# A nanobody against a YkvA family protein

The target is a YkvA family protein from Thermomicrobia, or possibly one domain of it. The nanobody's site is mostly helical, with some loop residues, and mixes acidic side chains with nonpolar surface.

Target sequence: MARVRNLDYRGFYELLRDDLAGYRGEFDEVVLLAPDYFRLLTNLLEDARVPRQARLQIAAALAYFVAPYDVEPEEVYGPLGYLDDLFVCTHVVRELRAMLPTEVLEAAWEAEFDLEATTDAVYERTKQRLGERAAGALAYVGLS

Starting nanobody: EVQLVESGGGLVQAGGSLRLSCVASGITLGKGAIAWYRQPPGNERDWVATIAGELKLYADSVKGRFTVSRDNAKNTLYLQMNSLEPEDTATYYCWDFKNKIWGQGTLVTVSS

Structure prediction before any mutation:
């Protein structure tokens, strides 16, 4: 509970990894990528080559990630709650391709999977799962 | 010169199976990221499946029925399609992320 309230991004990254440790369930091949995308965004936010406009989009996605998402009833709580976060994150990463050199994005990506292919697949998978709620998620953080 | 050539499409009854191939030339597929897309008649291209190293991801509509795989010795990407439905009717394309090229496509028609 208190772990989310005042955590810096490094602390939240560790909480996220712990929260997903050993998860085996629906969408686990996607949900388990959440720490990688969180790390990508935080690395980009620390990179001096990232211009202000891109920083605002990154900050919006990170804010969505760390915000309490439990305005939903607890029967929907759990690792599947990260699907919205992954949708927003991958949306932002797809937008960043037009704003940043590929070299900058690739340097921030720490996973061994190909960033572009993984991002596109996760984006489509989460968009399909969210359905009509996808537009709402983007509007909520001002990314429509 | 870099090319991707899809094959294996055709007419099949609902419930049937097909295996599509995407043969690469001028590049080595290796562990690279490649995807299958499809374009239903009169519609835009939709993502179907991606293989990136050991990662395999599928669209909801095909998960459990389609399997993507790669044979590095033949420099070929495969899409095994089982339990085909009329909604799977489309031209299927492969996409190579590194070289940003499409194949020419192979038509799959699933009749009821």
């Amino acid at each position: 509970m208190a772990r989310v309230r005042n955590l810096d991004y490094r602390g939240f990254y560790e909480l996220l990894r712990d929260d997903l440790a050993g998860y085996r369930g629906e969408f686990d091949e996607v949900v388990l990528l959440a720490p990688d995308y969180f790390r990508l965004l935080t690395n980009l936010l620390e990179d001096a080559r990232v211009p202000r406009q891109a920083r605002l989009q990154i900050a919006a996605a990170l804010a969505y990630f760390v915000a309490p998402y439990d305005v939903e009833p607890e029967e929907v709580y759990g690792p599947l709650g990260y699907l919205d976060d992954l949708f927003v994150c991958t949306h932002v990463v797809r937008e960043l391709r037009a704003m940043l050199p590929t070299e900058v994005l690739e340097a921030a990506w720490e996973a061994e999977f190909d960033l572009e292919a993984t991002t596109d697949a996760v984006y489509e998978r989460t968009k399909q799962r969210l359905g009509e709620r996808a537009a709402g998620a983007l509007a909520y953080v001002g990314l429509s | 010169e870099v090319q991707l050539v899809e094959s294996g499409g055709g007419l099949v009854q609902a419930g049937g199976s097909l295996r599509l191939s995407c043969v690469a030339s001028g590049i080595t597929l290796g562990k690279g990221a490649i995807a299958w897309y499809r374009q239903p008649p009169g519609n835009e291209r939709d993502w179907v499946a991606t293989i990136a190293g050991e990662l395999k991801l599928y669209a909801d509509s095909v998960k459990g029925r389609f399997t993507v795989s790669r044979d590095n010795a033949k420099n070929t990407l495969y899409l095994q399609m089982n339990s085909l439905e009329p909604e799977d009717t489309a031209t299927y394309y492969c996409w190579d992320f590194k070289n940003k090229i499409w194949g020419q496509g192979t038509l799959v028609t699933v009749s009821s």

All structures and effects on binding described here are computed predictions, not measurements. Each candidate adds substitutions to the template, the best design so far, and replaces it only by ranking higher. Numbering is sequential along each chain and follows no antibody scheme.

## The CDR loops and the target's helices

Q: What does L55I + F97L, in CDR2 and CDR3, do to the starting design?

A: It ranks far lower. In the template, binder L55 rests against target F113 and T118, and binder F97 against target E116 and A117. The candidate cannot be placed reliably, so its contacts are unknown. Either the shifted branch at 55 or the lost ring at 97 could spoil the fit.

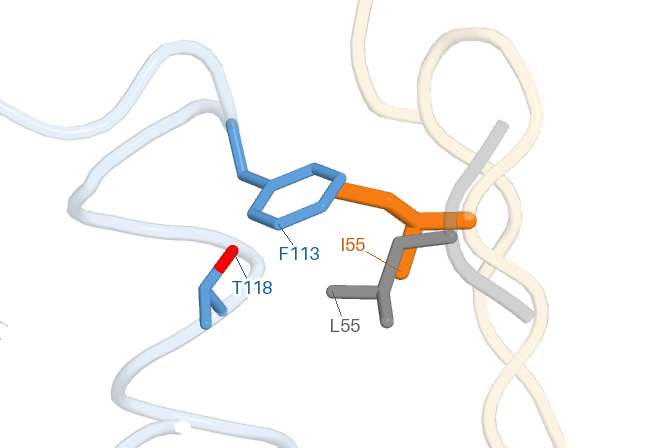
L55I near target F113 and T118, overlaid on the template's pose, with the old side chain gray, the new one orange and target residues blue. Here and below, any dashes link polar atoms that lie close in one sampled model; a bond that most other predictions lack is treated as absent in the text.

Q: How does L57Y + K100Y, also in CDR2 and CDR3, fare?

A: Predicted binding is much weaker. Binder L57 touches target E29 and A121, while binder K100 forms a salt bridge with target E116. Tyrosine cannot replace that positive charge, but without a dependable model of the complex, the part played by L57Y is unclear.

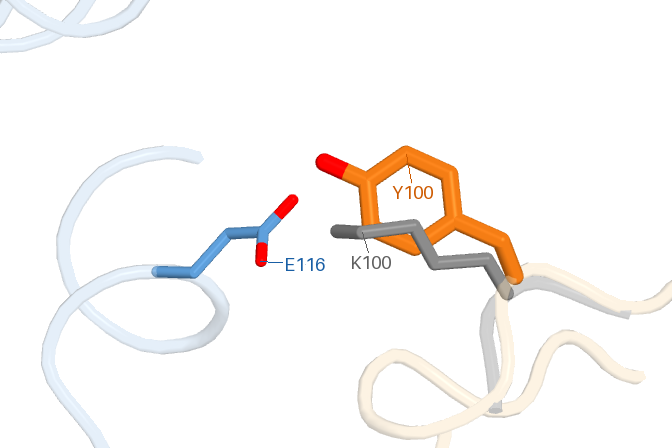
K100Y beside target E116, overlaid on the template's pose.

Q: What about A33S + L55I, in CDR1 and CDR2?

A: Computed binding goes down sharply. Binder A33 lies against target D114, and serine adds a hydroxyl there, while isoleucine reshapes the side chain facing target F113 and T118. The binder's placement is uncertain, and the effects cannot be separated.

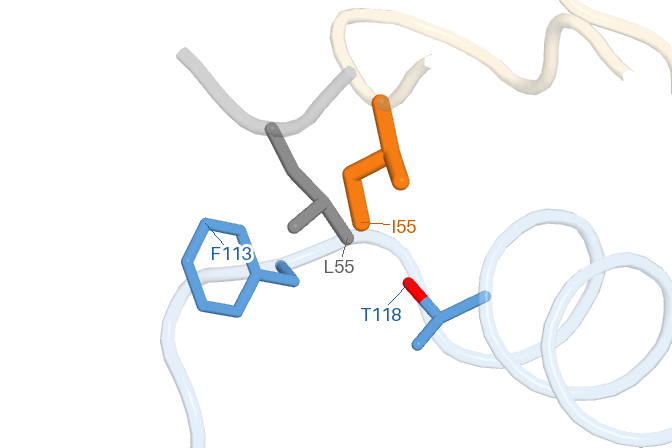
L55I with target F113 and T118.

Q: What follows from A33T + Y58F, in the same loops?

A: Predicted affinity decreases greatly, and no clear binding arrangement emerges. Binder Y58 has a backbone hydrogen bond with target R125, which phenylalanine could in principle keep. Threonine may crowd target D114, though this pair does not isolate that effect.

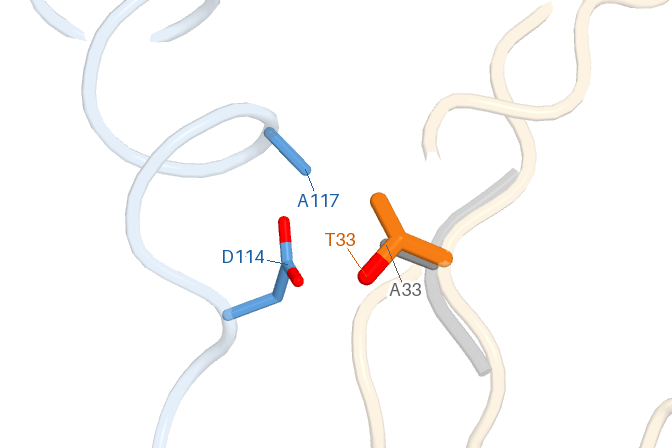
A33T near target D114 and A117, overlaid on the template's pose.

Q: How does L57I + F97L compare with the template?

A: It ranks far lower, with no trustworthy placement. The side chains that faced target E29 and A121 (from 57) and E116 and A117 (from 97) remain hydrophobic, which suggests that shape matters as well as oiliness.

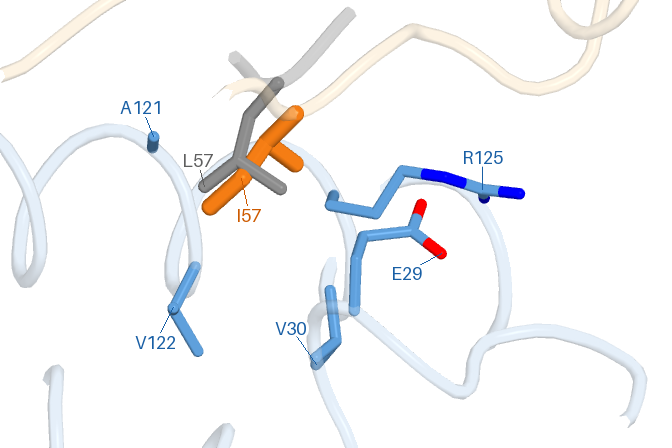
L57I among target E29, V30, A121, V122 and R125.

Q: What does K100T do alone in CDR3?

A: It is predicted to diminish binding. Short, neutral threonine cannot reproduce the lysine's salt bridge to target E116. That loss is the likely cause, although the new contacts are unresolved.

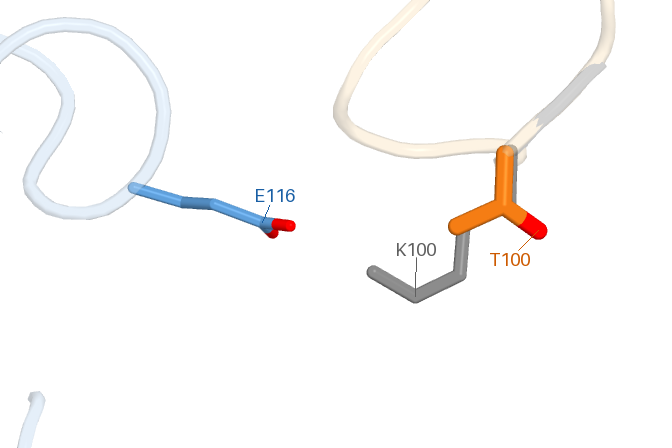
K100T beside target E116, overlaid on the template's pose.

Q: And F97S alone, in the same loop?

A: Predicted binding is weaker. The binder's position becomes uncertain, plausibly because serine is too small to cover target E116 and A117 as the ring does.

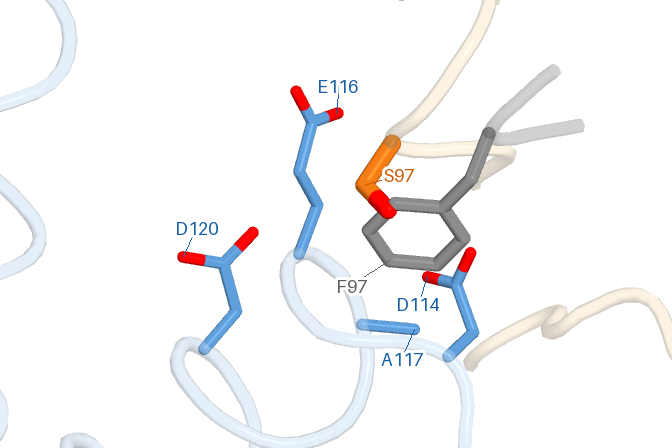
F97S with target D114, E116, A117 and D120.

## CDR1 and CDR2 from target D114 to E29

Q: What is the effect of A33L + L55I?

A: Computed binding goes far down, leaving no reliable complex. Leucine may be too bulky beside target D114. However, every candidate carrying L55I ranks far lower, so disturbed packing at target F113 and T118 is also plausible.

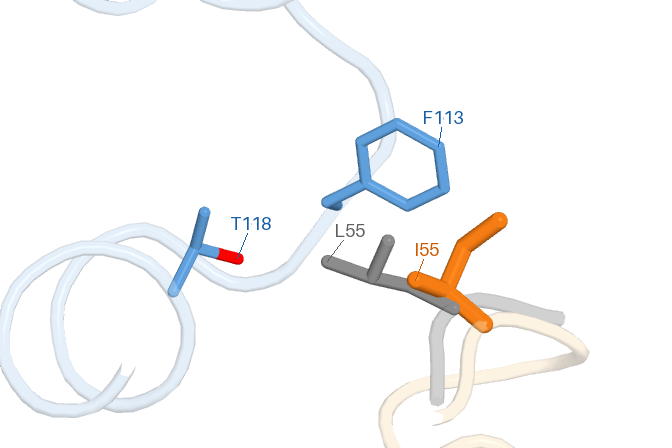
L55I near target F113 and T118, overlaid on the template's pose.

Q: What is the effect of A33S + L57F?

A: Predicted affinity increases, and this candidate becomes the template. Binder S33 still touches target D114. Binder F57 keeps leucine's contacts with target E29 and A121 and also reaches V30, L33 and T118. Meanwhile, binder T50 loses contact with target A117, and binder L55 with target T118.

The broad ring probably fills this largely nonpolar patch more completely, though neither substitution is tested alone. Tyrosine at 57 ranks far lower in its pairing, which could reflect its hydroxyl or the accompanying loss of binder K100.

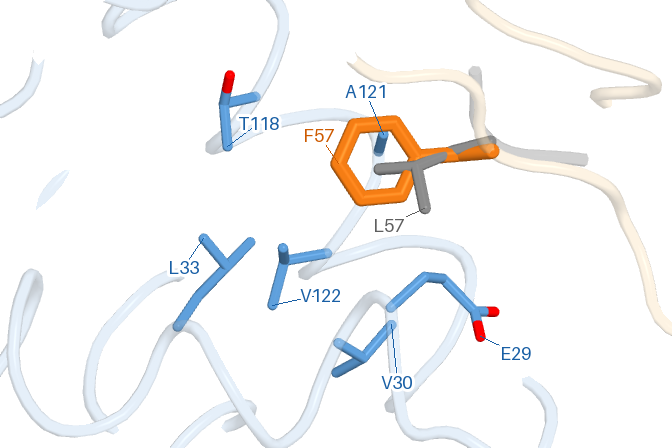
L57F among target E29, V30, L33, T118, A121 and V122.

Q: Where does K56I + Y58Q, both in CDR2, rank?

A: It ranks higher, and both substitutions are carried forward. Binder position 56 only grazes target E29 before and after, and binder Q58 keeps the backbone hydrogen bond with target R125. Elsewhere, binder S33 gains a hydrogen bond to target D114, but contacts at the substituted positions do not explain the improvement.

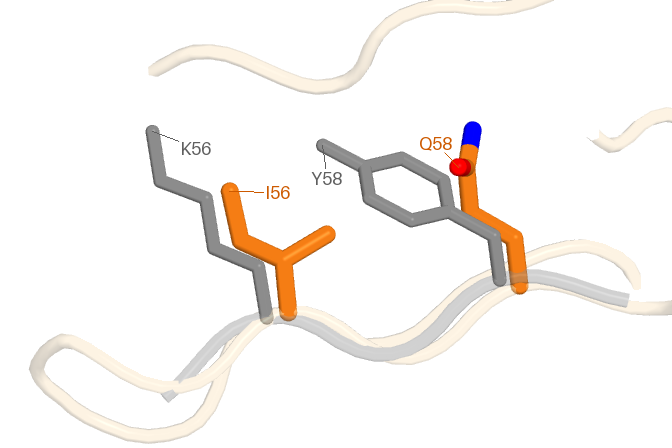
Y58Q and K56I, with no target residue close enough to draw.

Q: What happens with S33E + F97S, in CDR1 and CDR3?

A: Predicted binding is far weaker, and the candidate has no settled position. Glutamate replaces the serine bonded to target D114 with a charge that probably repels it. F97S removes a ring that now lies against target E116, A117 and D120.

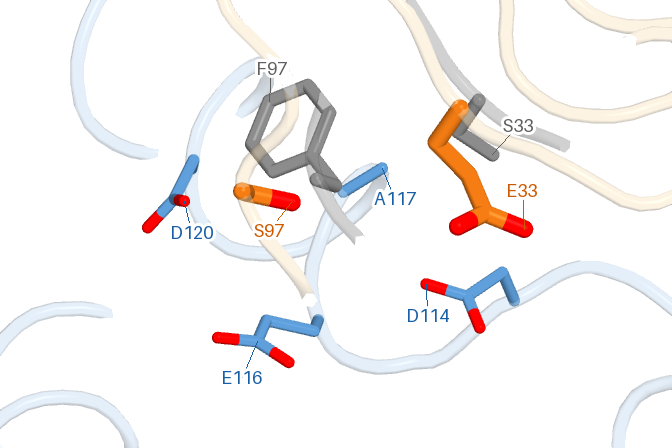
S33E and F97S with target D114, E116, A117 and D120.

Q: How does S33V + F57I fare?

A: Predicted affinity decreases steeply, and the new contacts cannot be read with confidence. Valine has no hydroxyl to offer target D114. Isoleucine probably cannot span the patch that binder F57 covers, which now includes target V122.

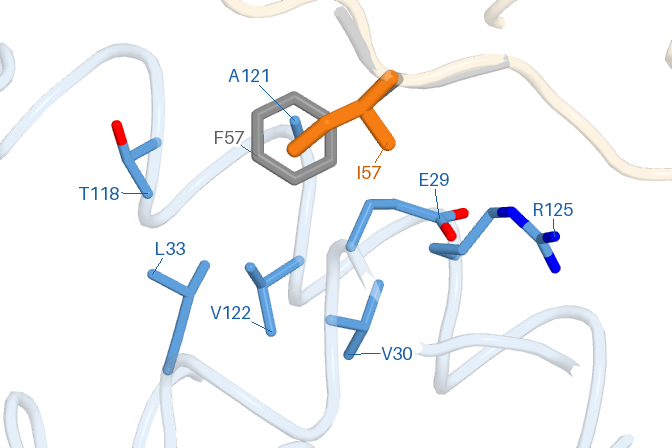
F57I among target E29, V30, L33, T118, A121, V122 and R125, overlaid on the template's pose.

Q: What does I56R do alone in CDR2?

A: Computed binding is about unchanged, so the template keeps I56. Despite its opposite charge, arginine only skims target E29, as isoleucine does. The hydrogen bond from binder S33 to target D114 disappears, suggesting that it is not essential.

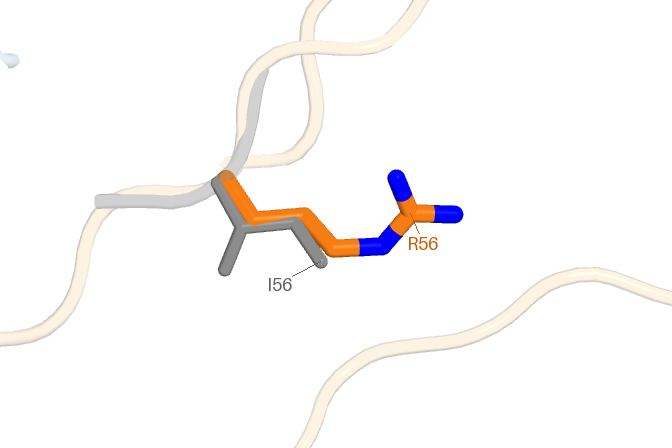
I56R, with no target residue close enough to draw.

## CDR2 and CDR3 around target A117

Q: What comes of T50Y + F97H, in CDR2 and CDR3?

A: The pair is predicted to diminish binding greatly, and its placement is unreliable. Binder T50 now sits against target A121, where tyrosine may not fit. Histidine offers target E116, A117 and D120 a smaller, more polar ring. Either change could be responsible.

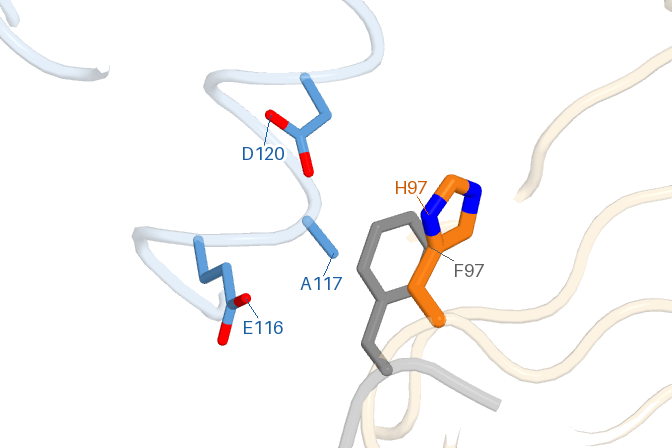
F97H with target E116, A117 and D120.

Q: What comes of F97Y alone?

A: It is predicted to boost binding and joins the template. Tyrosine keeps the ring's contacts with target E116, A117 and D120 and adds a hydrogen bond to D120. That bond probably explains the gain, which comes even though binder S33 loses its hydrogen bond to target D114.

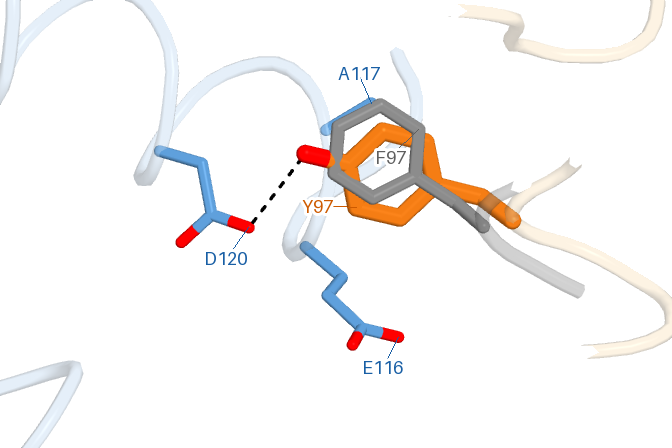
F97Y with target E116, A117 and D120.

Q: How does A52I + F57T, both in CDR2, compare?

A: It ranks far lower. Binder I52 presses against target F113, A117 and T118, which alanine scarcely reaches. Binder T57, however, trades the ring's broad packing for a hydrogen bond to target R125. Binder S33 also loses contact with target D114, binder Q58 its backbone bond with target R125, and binder K63 its salt bridge with target E29. The new contacts apparently cannot offset these losses.

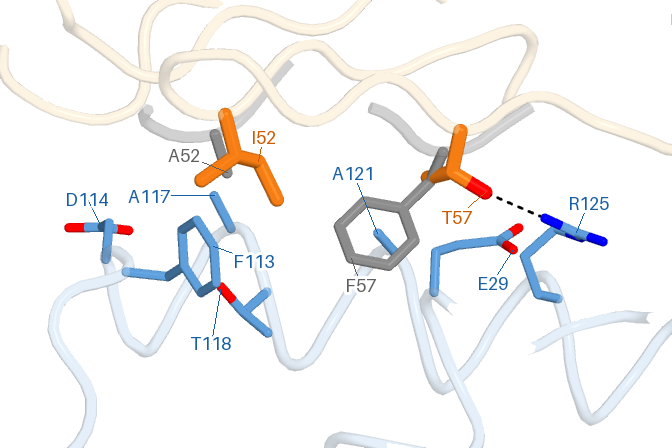
F57T and A52I with target E29, F113, D114, A117, T118, A121 and R125.

## The whole interface

The best design carries A33S + K56I + L57F + Y58Q + F97Y. It ranks far higher than the start, and its interface is predicted with confidence.

Final nanobody: EVQLVESGGGLVQAGGSLRLSCVASGITLGKGSIAWYRQPPGNERDWVATIAGELIFQADSVKGRFTVSRDNAKNTLYLQMNSLEPEDTATYYCWDYKNKIWGQGTLVTVSS

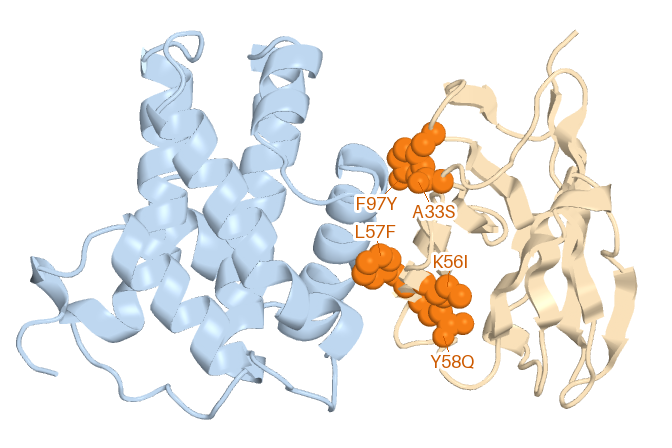
The final complex, with the target pale blue, the binder pale orange and side chains that differ from the start as orange spheres.

The predictions favor aromatic side chains at binder positions 57 and 97: phenylalanine at 57 over target V30, L33, A121 and V122, and tyrosine at 97, covering target E116 and A117 while bonding to D120. They also favor lysine at 100 opposite target E116. Evidence for a small residue at 33 and leucine at 55 comes only from paired substitutions. Position 56 accepts isoleucine or arginine, and position 58 makes its backbone bond as tyrosine or glutamine.

The binder's framework also takes part, though no candidate varies it. Its W47 lies against target A121, E124 and R125, while its D60 and K63 form salt bridges with target R125 and E29, respectively.

The predictions argue against shrinking the rings at 57 and 97 or removing the charge at 100. Less directly, they disfavor bulky, branched or acidic residues at 33, isoleucine at 55 and a large ring at 50.